Engineer: This site on a bacterial acyl-CoA thioesterase mixes arginines and glutamates with small nonpolar patches and a loop of exposed backbone and serines. A nanobody has to cover that surface while compensating for the water it displaces from the polar groups.

The target sequence is: MSDFHFSMPLRVRVRDLNYGGHVGNDVVLGYFQEGRAGYLGRIGGFSEVDIGGCGIILPEAHVNYRAEMFLGDELELKVRIGELGRSSMRMEYRLERAGEVTADGWTALVAFDYGRRRPVRLPQGFVEAVTRFETGEKDNE

The starting nanobody is: EVQLVESGGGLVQAGGSLRLSCVASGITLSDYLNAWYRQPPGNERDWVATIISGVTLYADSVKGRFTVSRDNAKNTLYLQMNSLEPEDTATYYCWDDDYDIWGQGTLVTVSS

Folding the sequences together gives this model.
């Protein structure tokens, strides 16, 4: 299993808190989405609506809540693609506060032609960009 | 060895129903993307239905008539086809996204 090669900082805001004074469970999926958008942009200027001639849909998400997060916490969100199928992929997420995991999880993503409303194969250019990024720090090995 | 085997095809009158089965061996179908495609005589293979986990997607031409499902205990993908019409005549194929493998197909013929 490869390490995470993408990370971004996040700061817990007052709007992220539930009545109990910690980050709401639903907000974690929003954090994951920010990471997903950042990842896609980083590997080749892609987005959720354009991975090279098609978009993606997100049929399933899983989150493990490991520790509560509080106002002002400085978080590091790590994102990777762990598995690729021919039309689908599994994106993995890890949220950390000072090296401690506060949440982790994954989303299933499927390449999708919005105009024709059907799943399609992942574009080859996208697959190459993912492969290069996830193995790129090791291209000398 | 990894293998998908379709069954349940046959001759049926328009308006009838069939249930297709696709038994997988060498892989587990649990949370992977699986799909049904069909190839009408003289035409290219075309998408019918997809299941990933519990989410299902359907081609517009079969929506409301066909239902895809998966039985993890039997490692089997199903396609329930109701209200069949002659245009549904095709060889139906099961497909696994992760392994990019196809079954050999099962012929469905819908007579008017």
């Amino acid at each position: 299993m490869s390490d995470f090669h993408f990370s971004m900082p996040l700061r817990v805001r007052v709007r992220d808190l539930n009545y109990g004074g910690h980050v709401g469970n639903d907000v974690v999926l929003g954090y994951f989405q920010e990471g997903r958008a950042g990842y896609l942009g980083r590997i080749g200027g892609f987005s959720e609506v354009d991975i090279g001639g098609c978009g993606i849909i997100l049929p399933e998400a899983h989150v493990n809540y490991r520790a509560e997060m509080f106002l002002g916490d400085e978080l590091e969100l790590k994102v990777r693609i762990g598995e690729l199928g021919r039309s689908s992929m599994r994106m993995e997420y890890r949220l950390e506060r000072a090296g401690e995991v506060t949440a982790d999880g994954w989303t299933a993503l499927v390449a999708f032609d919005y105009g024709r409303r059907r799943p399609v194969r992942l574009p080859q250019g996208f697959v190459e960009a993912v492969t290069r990024f996830e193995t790129g720090e090791k291209d000398n090995e | 060895e990894v293998q998908l085997v379709e069954s349940g095809g046959g001759l049926v009158q328009a308006g009838g129903s069939l249930r297709l089965s696709c038994v997988a061996s060498g892989i587990t179908l649990s949370d992977y993307l699986n799909a049904w495609y069909r190839q009408p005589p003289g035409n290219e293979r075309d998408w019918v239905a997809t299941i990933i986990s519990g989410v299902t997607l359907y081609a517009d031409s079969v929506k409301g008539r066909f239902t895809v499902s998966r039985d993890n205990a039997k490692n089997t993908l199903y396609l329930q086809m109701n209200s069949l019409e002659p245009e549904d005549t095709a060889t139906y194929y099961c497909w696994d996204d992760d392994y990019d493998i196809w079954g050999q197909g099962t012929l469905v013929t819908v007579s008017s």

Analyst: Structures and outcomes here are computed rather than measured, with each effect on binding estimated from a modelled interface. Numbering is sequential along each chain, not by an antibody scheme. Each round edits the reference, the best design so far.

Engineer: What does aspartate 100 to serine do in the binder's CDR3 loop?

Analyst: It is predicted to be very harmful. Asp100 rests against target Arg86 and forms salt bridges with it and Arg121. The serine variant has no reliable placement on the target, plausibly because a hydroxyl cannot replace that negative charge. The starting design remains the reference.

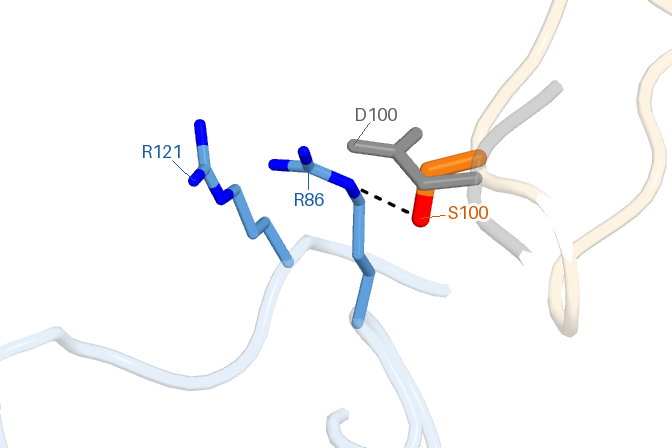
Aspartate 100 to serine near target Arg86 and Arg121, with the old side chain gray, the new one orange and target residues blue. Only one of the repeated predictions is pictured each time, with dashes for its possible hydrogen bonds; the text follows the consensus of the predictions, so the two can differ.

Engineer: And threonine 50 to valine, in CDR2?

Analyst: That variant is predicted to bind far worse and is dropped. Thr50 only grazes target Pro119, yet swapping its hydroxyl for a methyl leaves the binding arrangement uncertain. So faint a contact does not explain the loss.

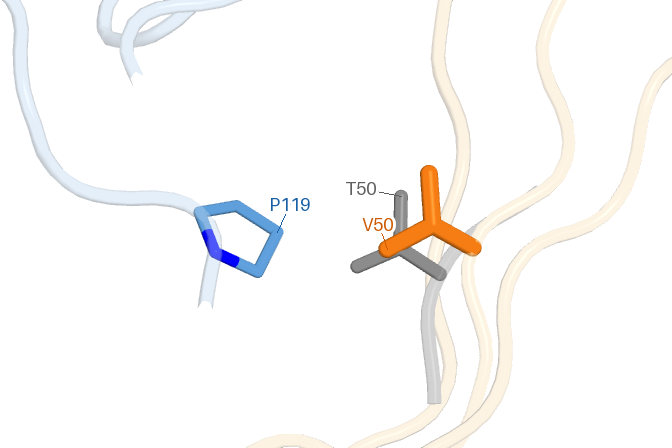
Threonine 50 to valine, with target Pro119.

Engineer: How does aspartate 100 to tryptophan fare?

Analyst: It is predicted to be very harmful, so Asp100 stays. No dependable complex emerges. Like serine, tryptophan cannot form salt bridges with target Arg86 and Arg121, which suggests that aromatic bulk is no substitute for charge here.

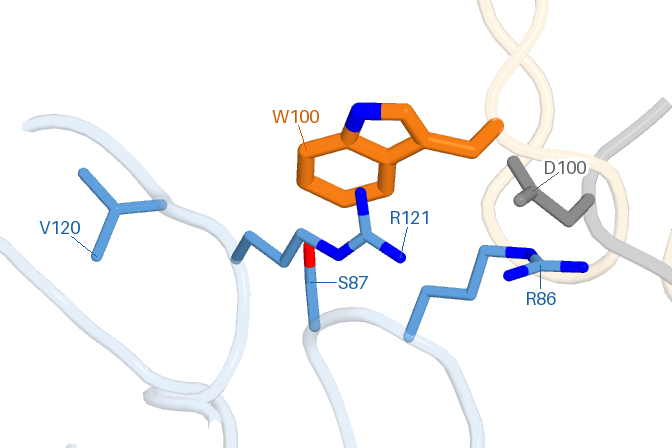
Aspartate 100 to tryptophan, with target Arg86, Ser87, Val120 and Arg121.

Engineer: What about leucine 33 to isoleucine in CDR1, together with threonine 50 to leucine?

Analyst: The pair is predicted to bind much worse, and neither edit is kept. In the reference, Leu33 sits against target Val110 and Thr50 brushes target Pro119. The variant cannot be placed with confidence. Altered branching or added bulk might spoil the fit, but the effects cannot be separated.

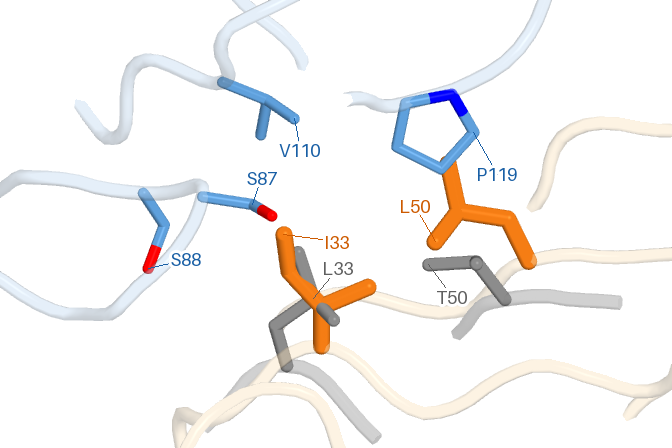
Leucine 33 to isoleucine and threonine 50 to leucine, with target Ser87, Ser88, Val110 and Pro119.

Engineer: What happens with aspartate 98 to isoleucine, in CDR3?

Analyst: This edit is predicted to be helpful and enters the reference. Both side chains only skim target Leu84 and Gly85, so the contacts do not explain the gain. One possibility is that removing a negative charge eases repulsion from nearby target Glu83.

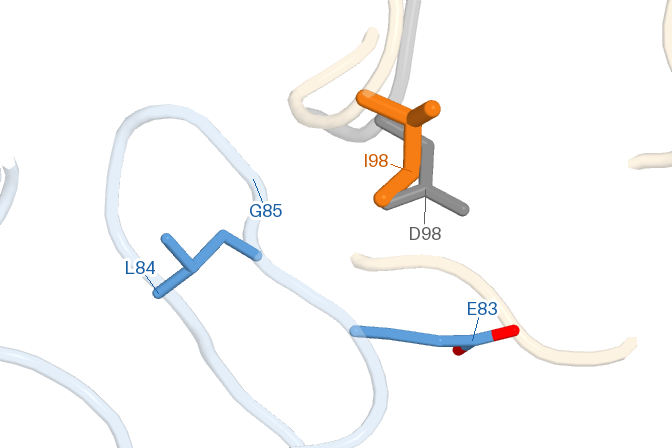
Aspartate 98 to isoleucine, with target Glu83, Leu84 and Gly85.

Engineer: In CDR2, how about serine 53 to glycine with glycine 54 to lysine?

Analyst: The result is predicted to bind better, and both edits carry forward. Ser53's hydrogen bond to target Glu60 gives way to a glancing contact from Gly53. Position 54, previously without a steady partner, now just reaches Glu60. Lysine may offer some electrostatic attraction, or glycine may relax the turn, but neither edit can be credited alone.

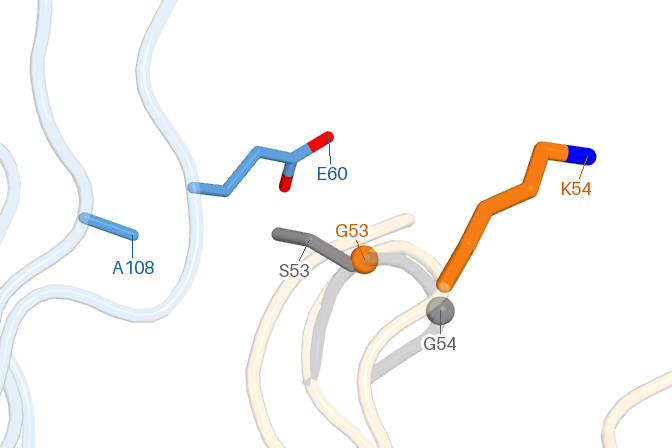
Serine 53 to glycine and glycine 54 to lysine, with target Glu60 and Ala108.

Engineer: What does isoleucine 98 to aspartate do in this background?

Analyst: The reversal is predicted to be very harmful, so Ile98 stays. In the current reference it lies against target Glu83, whereas aspartate only grazes target Gly85. Binder Tyr32 gains contact with target Ala108 without making up the difference. Both rounds at position 98 fit the idea that a carboxylate is unwelcome near Glu83.

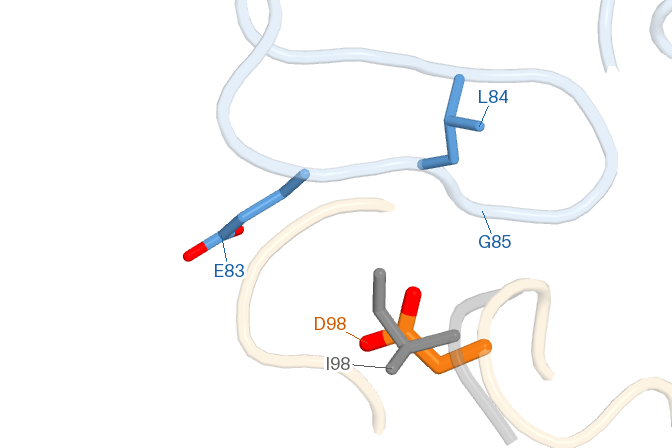
Isoleucine 98 to aspartate, with target Glu83, Leu84 and Gly85.

Engineer: And tyrosine 32 to asparagine plus leucine 33 to asparagine, both in CDR1?

Analyst: Much worse binding is predicted, and the reference stands. Tyr32 leans on target Glu83 and Arg90, while Leu33 covers target Ser88 and Val110. Asn32 finds no lasting contact, and Asn33 merely brushes target Ser87 and Ser88. The smaller, polar side chains probably give up useful packing, though each edit's share is unknown.

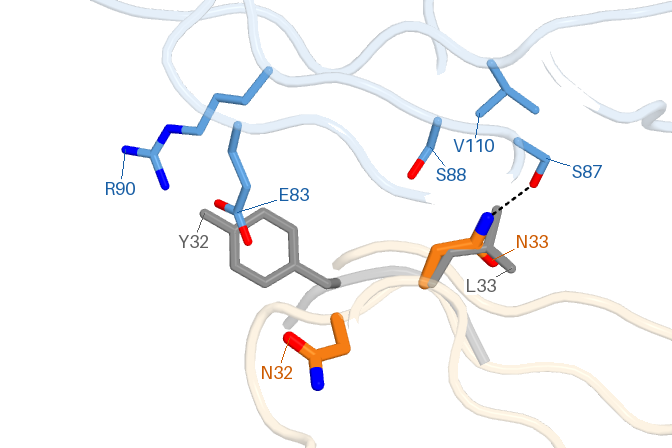
Leucine 33 to asparagine and tyrosine 32 to asparagine, with target Glu83, Ser87, Ser88, Arg90 and Val110.

Engineer: What comes of asparagine 34 to methionine, also in CDR1?

Analyst: It is predicted to be helpful, and Met34 joins the reference. Neither residue touches the target consistently, so the contacts offer no explanation. Methionine might improve the nanobody's internal packing and support the neighbouring loop, but that is conjecture.

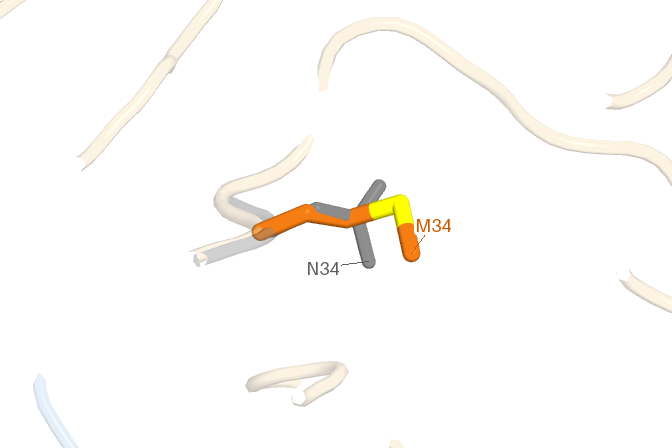
Asparagine 34 to methionine, with no target residue close enough to be drawn.

Engineer: How do tyrosine 32 to phenylalanine and, in CDR2, isoleucine 52 to leucine fare together?

Analyst: They are predicted to be very harmful and are discarded. Where Tyr32 rests on target Glu83 and Arg90, Phe32 only skims Glu83. Ile52 lies against target Pro59, but Leu52 meets target Ala108 instead. The tyrosine hydroxyl, the isoleucine shape or both may matter, however conservative these edits look.

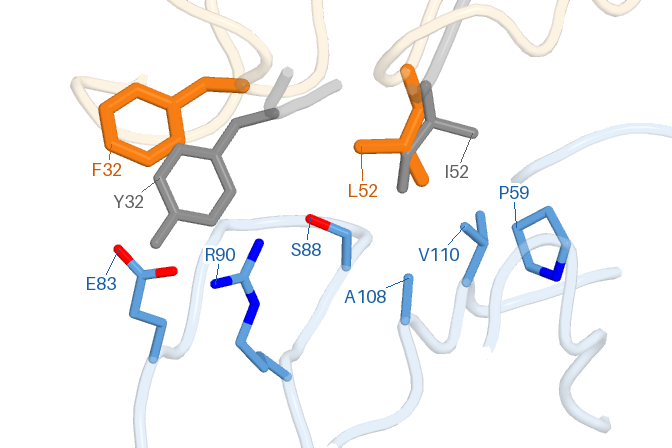
Isoleucine 52 to leucine and tyrosine 32 to phenylalanine, with target Pro59, Glu83, Ser88, Arg90, Ala108 and Val110.

Engineer: What about isoleucine 52 to histidine with aspartate 100 to tyrosine?

Analyst: That design is predicted to bind far worse, leaving the reference unchanged. There, Ile52 contacts target Pro59, while Asp100 lies along target Arg86 and forms a salt bridge with Arg121. The variant has no trustworthy docked arrangement. Losing the charge would fit the earlier rounds at position 100, although histidine may contribute.

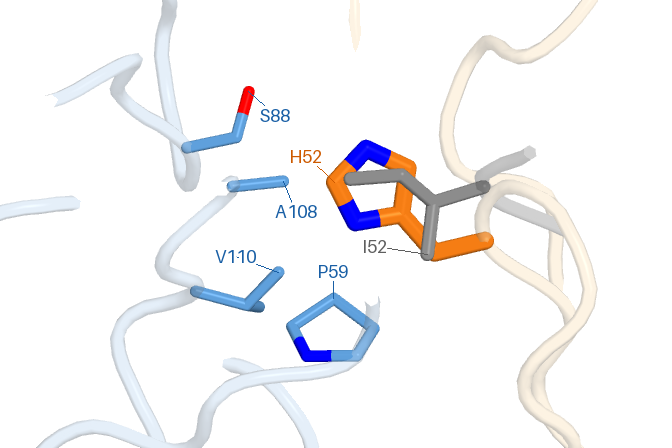
Isoleucine 52 to histidine, with target Pro59, Ser88, Ala108 and Val110.

Engineer: And leucine 33 to phenylalanine with aspartate 100 to asparagine?

Analyst: This combination is predicted to be very harmful and is not kept. Phe33 retains leucine's contacts with target Ser88 and Val110 and adds Ser87. Asn100 still touches target Arg86, but the salt bridge to Arg121 is gone. Elsewhere, binder Asp31 gains a salt bridge with target Arg90, binder Tyr32 loses its packing on target Glu83 and Arg90, and binder Asp97 loses a hydrogen bond to target Ser87. The missing charge, a shift caused by the larger ring or both could be responsible.

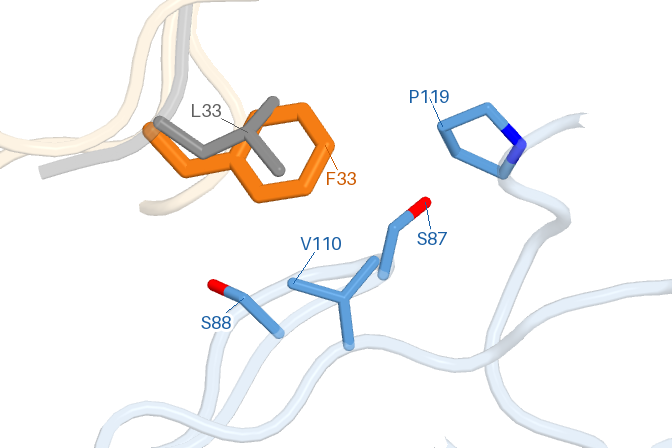
Leucine 33 to phenylalanine, with target Ser87, Ser88, Val110 and Pro119.

Engineer: What does aspartate 97 to asparagine do in CDR3?

Analyst: Far worse binding is predicted, so Asp97 remains. It nestles against target Gly85, Arg86 and Ser87, and its backbone hydrogen-bonds to that of Arg86. Its side chain bonds to the backbone of Arg86, Ser87 and Ser88, and to the serine hydroxyls. With asparagine, the complex is poorly defined. The loop probably cradles a carboxylate, and a neutral amide replaces an accepting oxygen with a donor group.

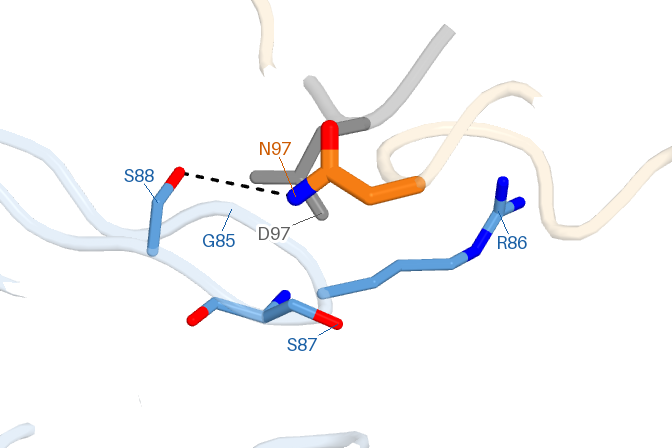
Aspartate 97 to asparagine, with target Gly85, Arg86, Ser87 and Ser88.

Engineer: How about valine 55 to isoleucine in CDR2, with aspartate 97 to lysine?

Analyst: Together they are predicted to be very harmful, and both are dropped. The reference has Val55 against target Pro59 and Asp97 bonded into the target loop, while the variant finds no convincing position. A long, positive lysine seems ill suited to those hydrogen-bond donors, though this round does not isolate it.

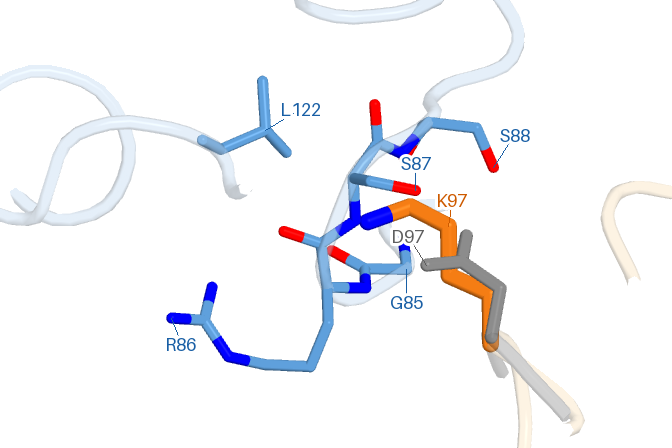
Aspartate 97 to lysine, with the variant laid onto the earlier design's pose beside target Gly85, Arg86, Ser87, Ser88 and Leu122.

Engineer: And leucine 33 to arginine with aspartate 100 to asparagine?

Analyst: The variant is predicted to bind much worse, so the reference holds. Leu33's packing on target Ser88 and Val110 and Asp100's salt bridge to target Arg121 give way to an uncertain interface. Adding a positive charge and removing a negative one plausibly works against binding to this arginine-rich surface.

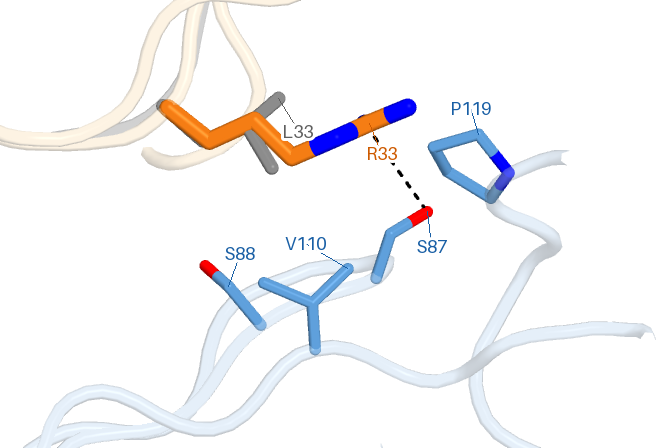
Leucine 33 to arginine, with target Ser87, Ser88, Val110 and Pro119.

Engineer: Which design comes out best overall?

Analyst: The one carrying asparagine 34 to methionine, serine 53 to glycine, glycine 54 to lysine and aspartate 98 to isoleucine. It is predicted to bind far better than the start, and its interface is modelled with confidence.

Its sequence is: EVQLVESGGGLVQAGGSLRLSCVASGITLSDYLMAWYRQPPGNERDWVATIIGKVTLYADSVKGRFTVSRDNAKNTLYLQMNSLEPEDTATYYCWDDIYDIWGQGTLVTVSS

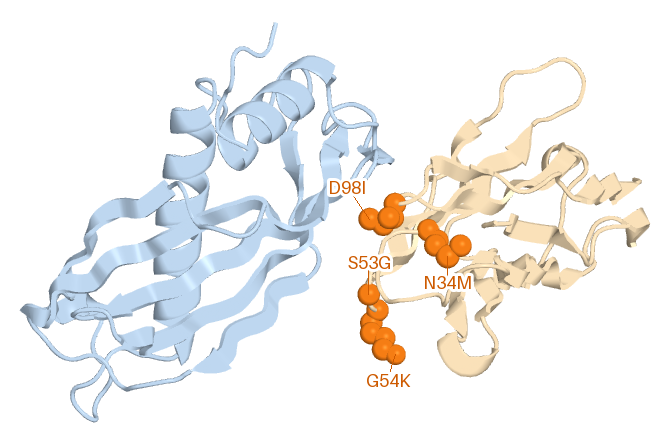
The whole final complex, with the target pale blue, the binder pale orange and side chains that differ from the start as orange spheres.

Engineer: So what does this target want from a binder?

Analyst: The predictions favor aspartate at binder position 97 for the target's Gly85 to Ser88 loop, and at 100 for target Arg86 and Arg121. Around these, they favor keeping Tyr32 against target Glu83 and Arg90, Leu33 against target Val110, and Ile52 and Val55 against target Pro59, although that evidence comes from paired edits. They also prefer nonpolar Ile98, Met34, Thr50 and the pairing of Gly53 with Lys54.

Other modelled contacts go untested: binder Trp95 on target Arg86, framework Trp47 on target Arg118 and Pro119, and salt bridges from framework Asp46 and Asp60 to target Arg118 and Arg117, respectively.

The predictions argue against removing the negative charge at binder positions 97 or 100, placing one at 98, or assuming that a similar side chain will do at 32, 33, 50 or 52.